The target is a cupin type-2 domain-containing protein from Hyphomicrobiales.

Target sequence: MKYFHRFDQMEQFAFGPKVTSSFGAKVPGQRMILGLAKKAPGTGSKMHKHNAEQFNYMLQGTATAIVGDEEMIIKAGDVVYMPPDVPHSITAIGDEEVIFLTVKDTFEEFRVDLVGE

Starting nanobody, numbered sequentially along the chain: QVQLQESGGGLVQPGGSLRLSCAASGSVSSRGTSGWYRQVPGKERELVATILRKGDTYFADSARGRFTISRGNAKNTVYLQMNNLKPEDTAVYYCWSLDPSSINGFTWGQGTQVTVSS

Modelled complex:
């Protein structure tokens, strides 16, 4: 069990390249996974849903977030909450890299579905 | 592929007005979030205005109160109305559109020059 981590010293990888442009590192816990993720300007995710509950805390850049039927412009300091199985999509729309902290639960075996395919 | 074409740019005196248009064509609906960037040569693009899928609007501080953004009736055109123009508004203006069904669903046009000359 490793207790101490630094995101900038961890292996960087694409989180789900068929679904999202998010790239970064993750620290897996027993009940949740903490990630530091980045999206290049103009990139985002397909509309999708998954059984994990997710929070994103935005650190840098500007994005548009769709969660269920709602849409918002999000910036540093904003929190996006995505309940289990609620469709969502987040896209970087400014000229800065979008950076965010993300948390997902591990309560169930992970399953993701694209929406509109 | 969505293609975006800007029009309505030109030369205007300080305090004047211009209306930019962005026409979308091709196989993708422009019902998604859309907006405008501007770029001064040698500088990075600046986000100017955004219109969300349901019509809510957002503006850069430099544009708030002077610019408005709207969609045409058929939702294939996005307009930027620019009032009380200032020399610092001189830039190339690019429209953009977002397709949330694609990871690389962000598209922008060729740009239209706006010049505000004192």
């Amino acid at each position: 069990m490793k207790y101490f981590h630094r995101f900038d010293q961890m292996e960087q990888f694409a989180f789900g390249p068929k679904v999202t442009s998010s790239f970064g590192a993750k620290v897996p816990g027993q009940r949740m996974i903490l990630g530091l993720a980045k999206k290049a300007p103009g990139t985002g995710s397909k509309m999708h849903k998954h059984n994990a509950e997710q929070f994103n805390y935005m650190l840098q850049g500007t994005a548009t977030a769709i969660v269920g039927d709602e849409e918002m412009i999000i910036k540093a300091g904003d929190v996006v909450y995505m309940p289990p199985d609620v469709p969502h999509s987040i896209t970087a729309i400014g000229d800065e890299e979008v950076i965010f902290l993300t948390v997902k639960d591990t309560f169930e075996e992970f399953r993701v579905d694209l929406v509109g395919e | 592929q969505v293609q975006l074409q800007e029009s309505g740019g030109g030369l205007v005196q300080p305090g004047g007005s211009l209306r930019l248009s962005c026409a979308a064509s091709g196989s993708v609906s422009s019902r998604g979030t859309s907006g405008w960037y501007r770029q001064v040569p040698g500088k990075e693009r600046e986000l100017v205005a955004t219109i969300l899928r349901k019509g809510d609007t957002y503006f850069a501080d430099s544009a708030r109160g002077r610019f408005t953004i709207s969609r045409g009736n058929a939702k294939n055109t996005v307009y930027l109305q620019m009032n009380n123009l200032k020399p610092e508004d001189t830039a190339v203006y690019y429209c953009w559109s977002l397709d949330p069904s694609s990871i690389n669903g962000f598209t922008w046009g060729q740009g239209t020059q706006v010049t505000v000359s004192s």

The structures and binding effects described here, however plausible, were computed rather than measured.

## Step 1: Leu98 and Ser101

As a variant of the starting nanobody, our first template, p.Leu98Phe/Ser101Asp was predicted to be a far weaker binder. In CDR3, Leu98 had rested against the target's Thr91, while Ser101 only grazed its Lys46. The variant could not be placed reliably, so neither the bulkier ring nor the new charge could be singled out.

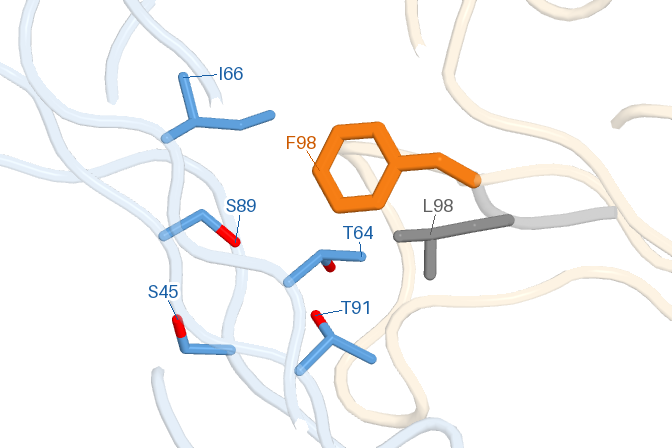
Close-up of p.Leu98Phe near target Thr64, Ile66 and Thr91, with the old side chain gray, the new one orange and target residues blue. Throughout, dashed lines are the polar contacts of just the one model drawn; the discussion ignores those that don't recur across predictions.

## Step 2: Lys54, Tyr58, Ser101 and Ser102

With p.Lys54Arg/Tyr58Asp/Ser101Gly/Ser102Glu, predicted affinity stayed about the same, and the template was kept. In CDR2, Arg54 preserved a hydrogen bond to the backbone of target Asp69 and added packing there, but Asp58 gave up tyrosine's close fit against target Ile73. Both CDR3 substitutions remained peripheral, and nearby Pro100 lost its backbone bond to target Met47. Gains and losses may have cancelled.

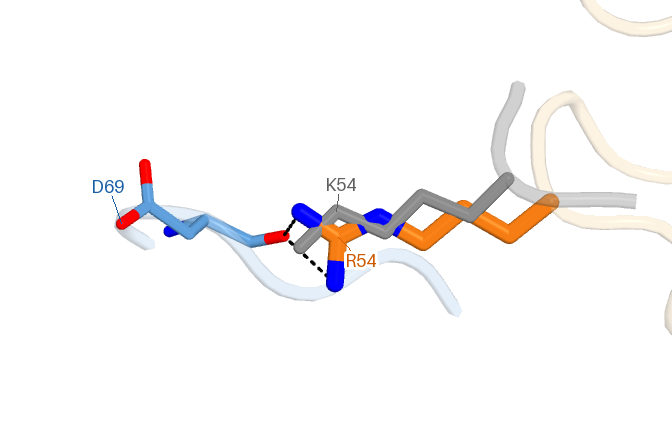
Close-up of p.Lys54Arg beside target Asp69.

## Step 3: Ile103

The computed call for p.Ile103Trp was that binding went down. Ile103 in CDR3 had nestled among the target's Val19, Thr20, Ser21 and Lys46. Tryptophan kept the backbone bond to target Gly44 but traded Val19 and Thr20 for the 43–45 stretch, suggesting that this niche suited a compact, branched side chain better than a broad ring.

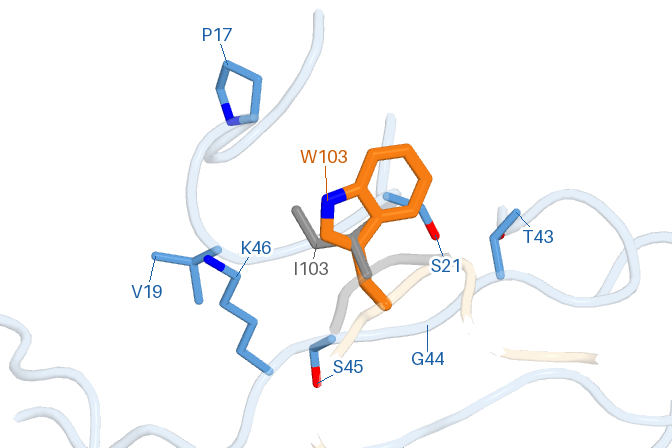
Close-up of p.Ile103Trp with target Val19, Ser21, Gly44 and Lys46.

## Step 4: Thr33 and Ile103

When p.Thr33Ser/Ile103Ala was introduced, the predicted verdict was severe impairment. Thr33 in CDR1 had hydrogen-bonded to target Glu71. Serine retains a hydroxyl, whereas alanine removes most of the carbon that filled the niche by target Val19 and Thr20. That made Ala103 the likelier culprit, though no dependable model of the complex emerged to check it.

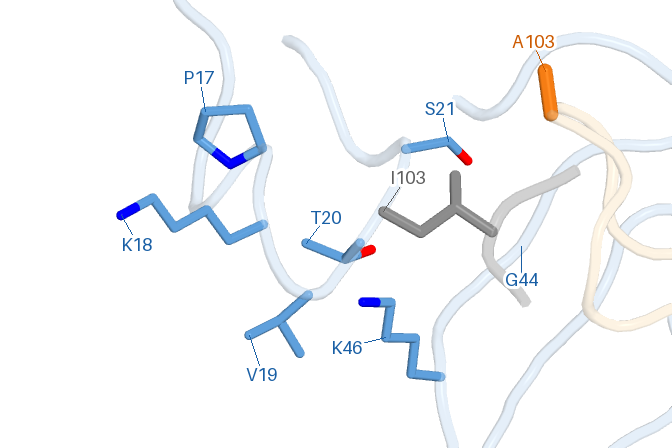
Close-up of p.Ile103Ala, laid onto the template's pose, near target Val19, Thr20 and Lys46.

## Step 5: Pro100

Modelling p.Pro100Gly suggested essentially unchanged binding, and the template stayed. Pro100 in CDR3 had leaned on target Ile66 and made a backbone hydrogen bond with target Met47. Glycine lost both and only brushed the surface. The contacts did not explain why this cost so little.

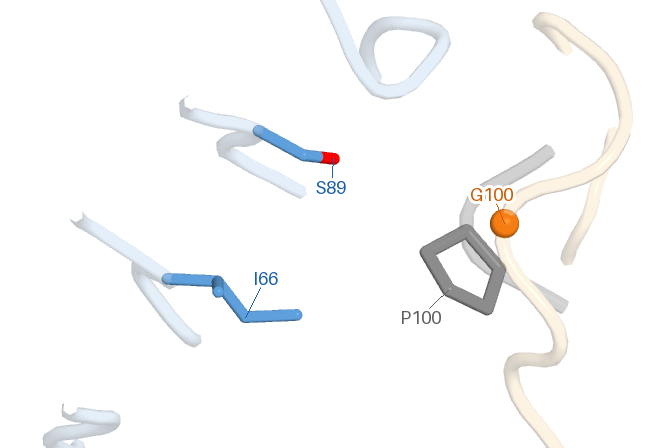
Close-up of p.Pro100Gly near target Ile66 and Ser89.

## Step 6: Pro100 again

As a variant of the template, p.Pro100Leu was predicted to be a much stronger binder. Leucine kept proline's backbone bond to target Met47 and its contact with target Ile66, and also packed against Met47. A longer hydrophobic side chain plausibly covered this greasy patch better. Elsewhere, the binder's Leu52 gained target Met72 and its Phe106 gained target Thr91, though a few other contacts lapsed. This became the template.

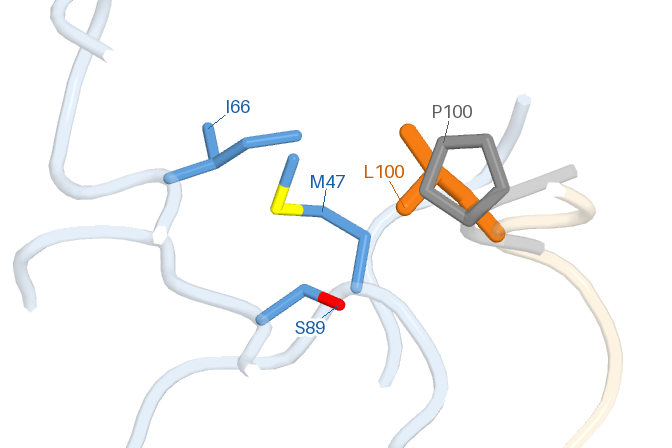
Close-up of p.Pro100Leu with target Met47, Ile66 and Ser89.

## Step 7: Arg53, Trp96, Ile103 and Gly105

With p.Arg53Leu/Trp96Leu/Ile103Phe/Gly105Ser, expected affinity fell sharply. Leucine could not reproduce the salt bridge from Arg53 in CDR2 to target Glu71, and phenylalanine put another ring where tryptophan had fared poorly. Trp96 and Gly105 had made only glancing contacts. The variant's placement was too uncertain to apportion blame.

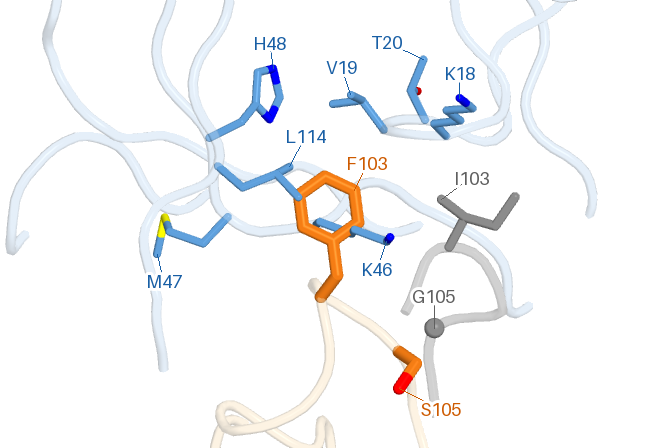
Close-up of p.Ile103Phe/Gly105Ser, laid onto the template's pose, near target Val19, Thr20, Lys46 and Met47.

## Step 8: Thr50 and Ile103

The computed call for p.Thr50Ile/Ile103Leu was a steep drop in binding. In CDR2, Ile50 kept threonine's contact with target Ile93 and added target Ile73. Leu103 held on to the target's Val19, Thr20 and Gly44, exchanging Ser21 for Lys46. Such modest changes did not account for the loss; exact shape may have mattered at either position.

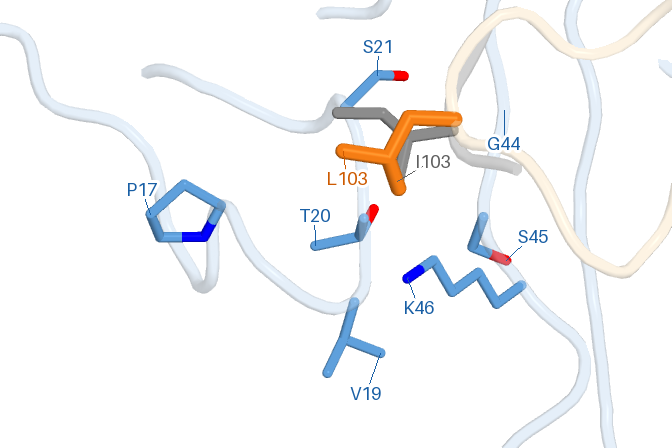
Close-up of p.Ile103Leu with target Val19, Thr20, Ser21 and Lys46.

## Step 9: Gly32 and Ser101

When p.Gly32Lys/Ser101Arg was introduced, the predicted verdict was little change, so the template stood. Like glycine before it, Lys32 in CDR1 found no lasting partner. Arg101 still skimmed target Lys46 and now just reached target Glu117. Both added positive charges, but neither formed a salt bridge.

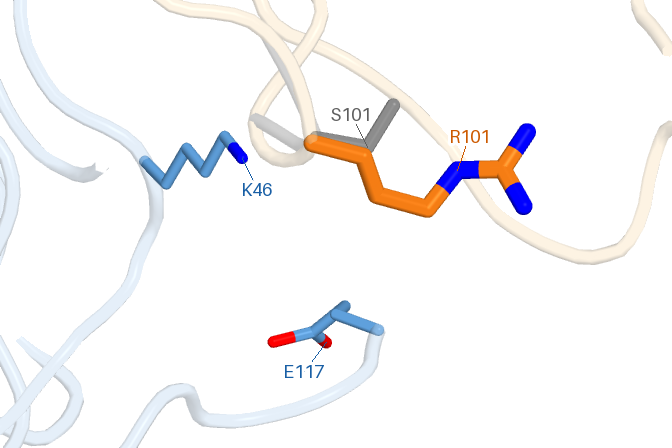
Close-up of p.Ser101Arg near target Lys46 and Glu117.

## Step 10: Gly32, Asp99, Ser101 and Gly105

Modelling p.Gly32Thr/Asp99Asn/Ser101Arg/Gly105Pro suggested better binding. This time Arg101 lay against target Glu117 and formed a salt bridge, while Pro105 turned glycine's light touch on target Thr43 into packing. Thr32 and Asn99 had no steady contacts, and Leu100 lost target Ile66. Removing the negative charge at 99 or stiffening CDR3 with proline may have helped arginine engage, but no substitution was isolated. All four entered the template.

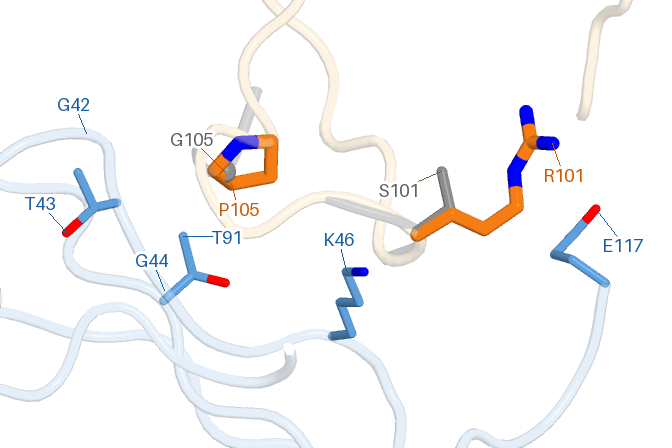
Close-up of p.Ser101Arg/Gly105Pro with target Thr43, Lys46 and Glu117.

## Step 11: Leu52, Tyr58, Asn104 and Phe106

As a variant of the template, p.Leu52Phe/Tyr58Met/Asn104Tyr/Phe106His was predicted to bind far more weakly. Phe52 kept leucine's contacts with target residues 71–73, and Tyr104 settled against target Thr43. However, Met58 lacked tyrosine's hydrogen bond to target Lys75, and the more polar His106 loosened phenylalanine's hold on target Gly42 and Ile93. The binder's framework Tyr37 also lost its bonds to the backbone of target Ile93 and Gly94. Together, these losses probably outweighed the gains.

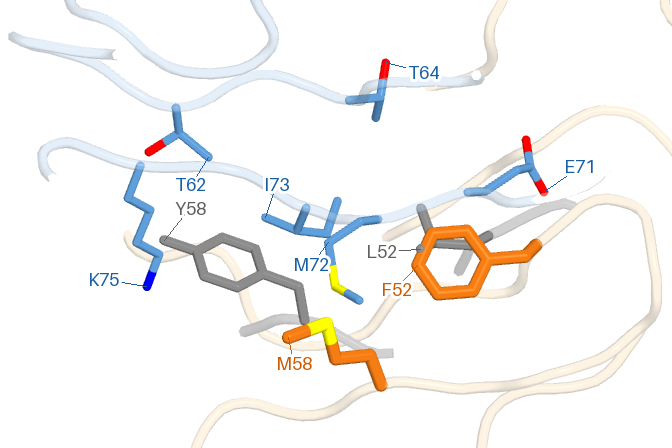
Close-up of p.Leu52Phe/Tyr58Met with target Glu71, Met72, Ile73 and Lys75.

## Step 12: Ser30, Thr32, Pro105 and Phe106

With p.Ser30Leu/Thr32Gly/Pro105Ala/Phe106Glu, predicted affinity decreased. The CDR1 positions had no steady contacts before or after. Ala105 and Glu106 both made backbone bonds with target Gly42, but their predecessors' packing against target Thr43 and Ile93 vanished. As with histidine, a polar residue at 106 seemed a poor partner for hydrophobic Ile93.

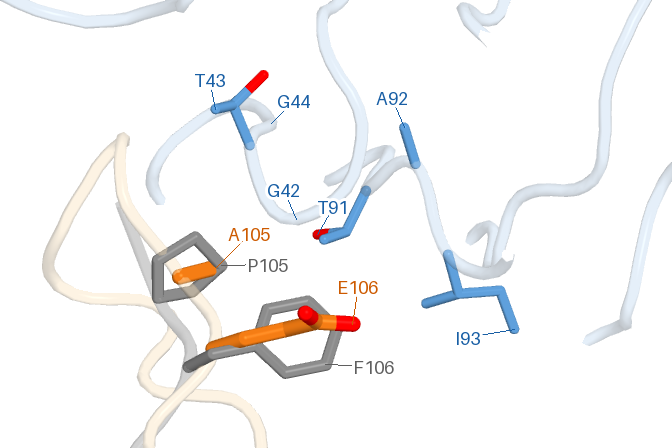
Close-up of p.Pro105Ala/Phe106Glu with target Gly42, Thr43 and Ile93.

## Step 13: Thr50 and Arg101

The computed call for p.Thr50Ser/Arg101Tyr was that binding went far down. Lacking threonine's methyl group, Ser50 scarcely reached target Ile93. Tyr101 lay against the target's Met47, Val115 and Gly116, but gave up the salt bridge to Glu117. Either loss could have been responsible.

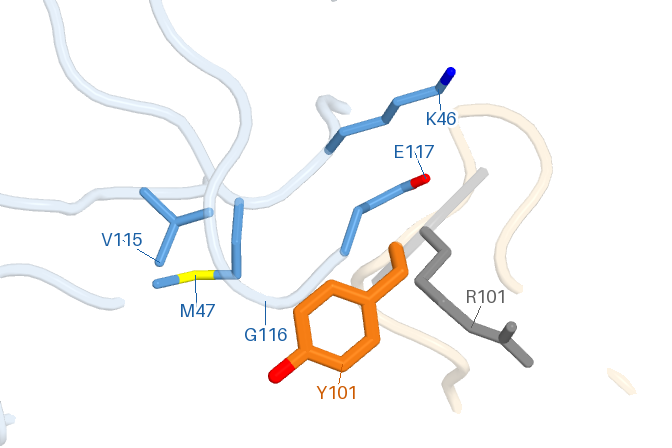
Close-up of p.Arg101Tyr with target Met47, Val115, Gly116 and Glu117.

## Step 14: Arg53

When p.Arg53Phe was introduced, the predicted verdict was roughly no change, and arginine stayed. Phenylalanine forfeited the salt bridge to target Glu71 but kept the backbone hydrogen bond to it and the contact with target Ile66. It also spread across target Asp69 and Glu71, so extra packing apparently made up for the charge.

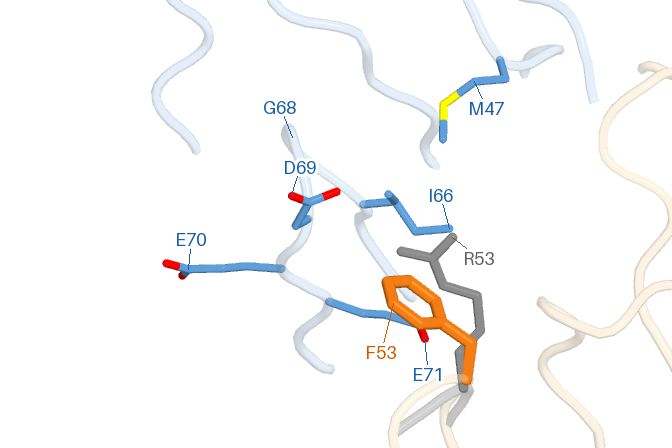
Close-up of p.Arg53Phe with target Ile66, Asp69 and Glu71.

## Step 15: Thr33, Leu98, Leu100 and Arg101

Modelling p.Thr33Gly/Leu98Ile/Leu100Thr/Arg101Ser suggested much poorer binding. Ile98 and Thr100 preserved the contacts with target Thr91 and Met47, respectively. But Gly33 had no hydroxyl for target Glu71, and Ser101 could not replace the salt bridge to target Glu117. Weakening the hold on both glutamates was a likely cause.

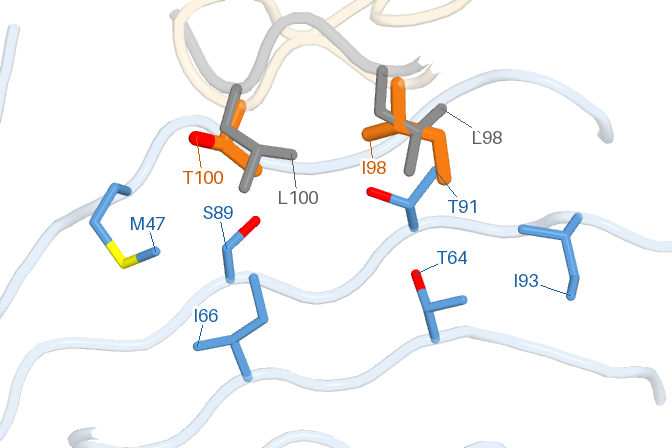
Close-up of p.Leu98Ile/Leu100Thr with target Met47, Ile66 and Thr91.

## Step 16: Thr32 and Tyr58

As a variant of the template, p.Thr32Lys/Tyr58Asp was predicted to be a stronger binder. Where threonine had no partner, Lys32 formed a salt bridge with target Glu117. Asp58 stayed against target Ile73 and replaced tyrosine's hydrogen bond to target Lys75 with a salt bridge. The binder's Tyr37 gained a bond to the backbone of target Asp95, though Leu100 lost its packing against target Met47. Neither substitution had formed its bridge in steps 2 or 9, so context seemed to matter. Both joined the template.

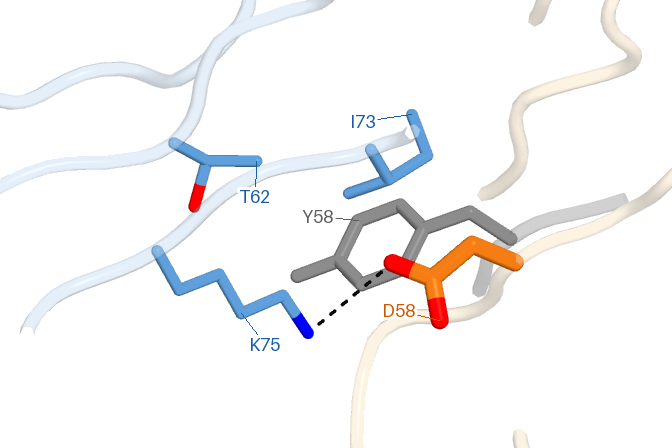
Close-up of p.Tyr58Asp with target Thr62, Ile73 and Lys75.

## Step 17: Arg53 again

With p.Arg53Tyr, expected affinity decreased. Tyrosine retained only the backbone bond to target Glu71, losing both the salt bridge and arginine's packing against target Ile66 and Glu71. Unlike phenylalanine in the previous template, this ring supplied no compensating contacts, which probably explained the difference.

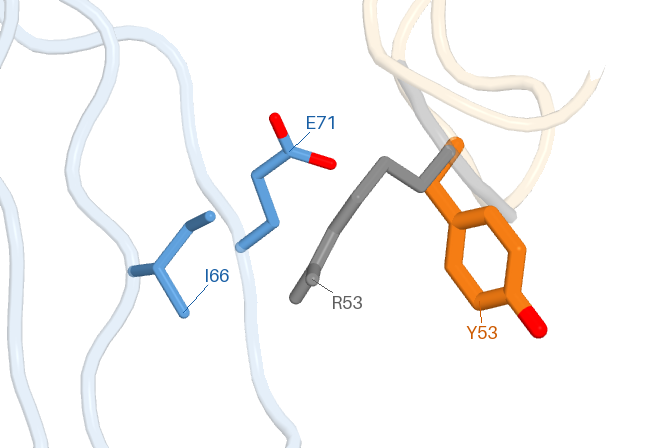
Close-up of p.Arg53Tyr near target Ile66 and Glu71.

## Step 18: Arg53, Leu100, Arg101 and Pro105

The computed call for p.Arg53Lys/Leu100Tyr/Arg101Lys/Pro105Ser was a large fall in binding. Despite its charge, Lys53 kept only the backbone bond to target Glu71. Tyr100 reached target Ile66 and Glu71, and Ser105 traded packing against target Thr43 for backbone bonds nearby. Meanwhile, the hydrogen bonds and packing that Leu100 and Arg101 had made with target Glu117 disappeared, as did Lys32's salt bridge. Releasing Glu117 was plausibly a major cost.

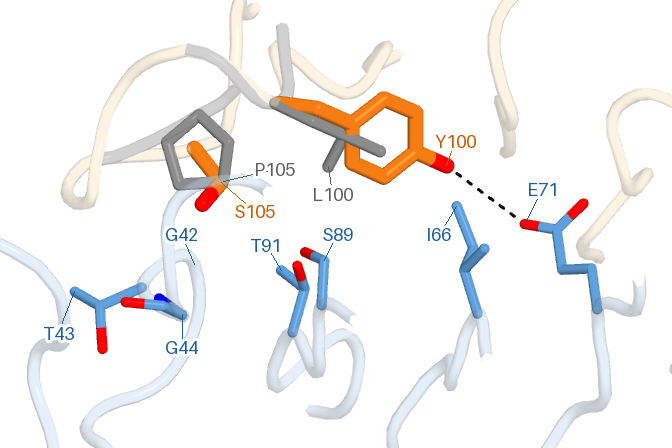
Close-up of p.Leu100Tyr/Pro105Ser with target Gly42, Thr43, Ile66 and Glu71.

## The final design

The best design came from step 16. It carried p.Gly32Lys/Tyr58Asp/Asp99Asn/Pro100Leu/Ser101Arg/Gly105Pro and was predicted to bind far better than the starting nanobody, with a confidently modelled interface.

Final sequence: QVQLQESGGGLVQPGGSLRLSCAASGSVSSRKTSGWYRQVPGKERELVATILRKGDTDFADSARGRFTISRGNAKNTVYLQMNNLKPEDTAVYYCWSLNLRSINPFTWGQGTQVTVSS

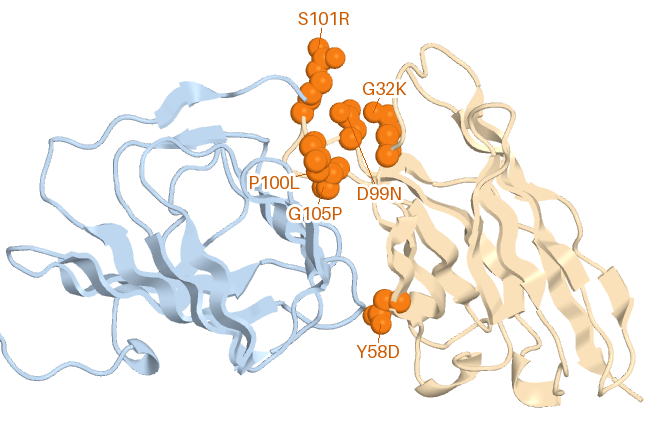
The whole final complex, with the target pale blue, the binder pale orange and side chains that differ from the start as orange spheres.

## What this target wants

The predictions favored hydrophobic side chains of the right shape in CDR3. Leucine at 100 gave the one large gain traceable to a single substitution. Ile103 fitted beside target Val19 and Thr20, Phe106 covered target Ile93, and Leu98 and Pro105 met target Thr91 and Thr43. Outside that loop, Thr50 and Leu52 lay against target Ile73, and Tyr37 bonded to the backbone of target residues 93–95.

Around this packing, the models favored polar partners for three target charges: Thr33 and Arg53 for Glu71, Asp58 for Lys75, and Lys32 with Arg101 for Glu117. These depended on their surroundings, and phenylalanine could stand in at 53 when it packed well.

The clearest things to avoid were tryptophan at 103 and tyrosine at 53, each predicted to weaken binding on its own. Evidence from combined substitutions also argued against other replacements for Ile103 or Thr50, polar residues at 106, and changes that let go of target Glu117.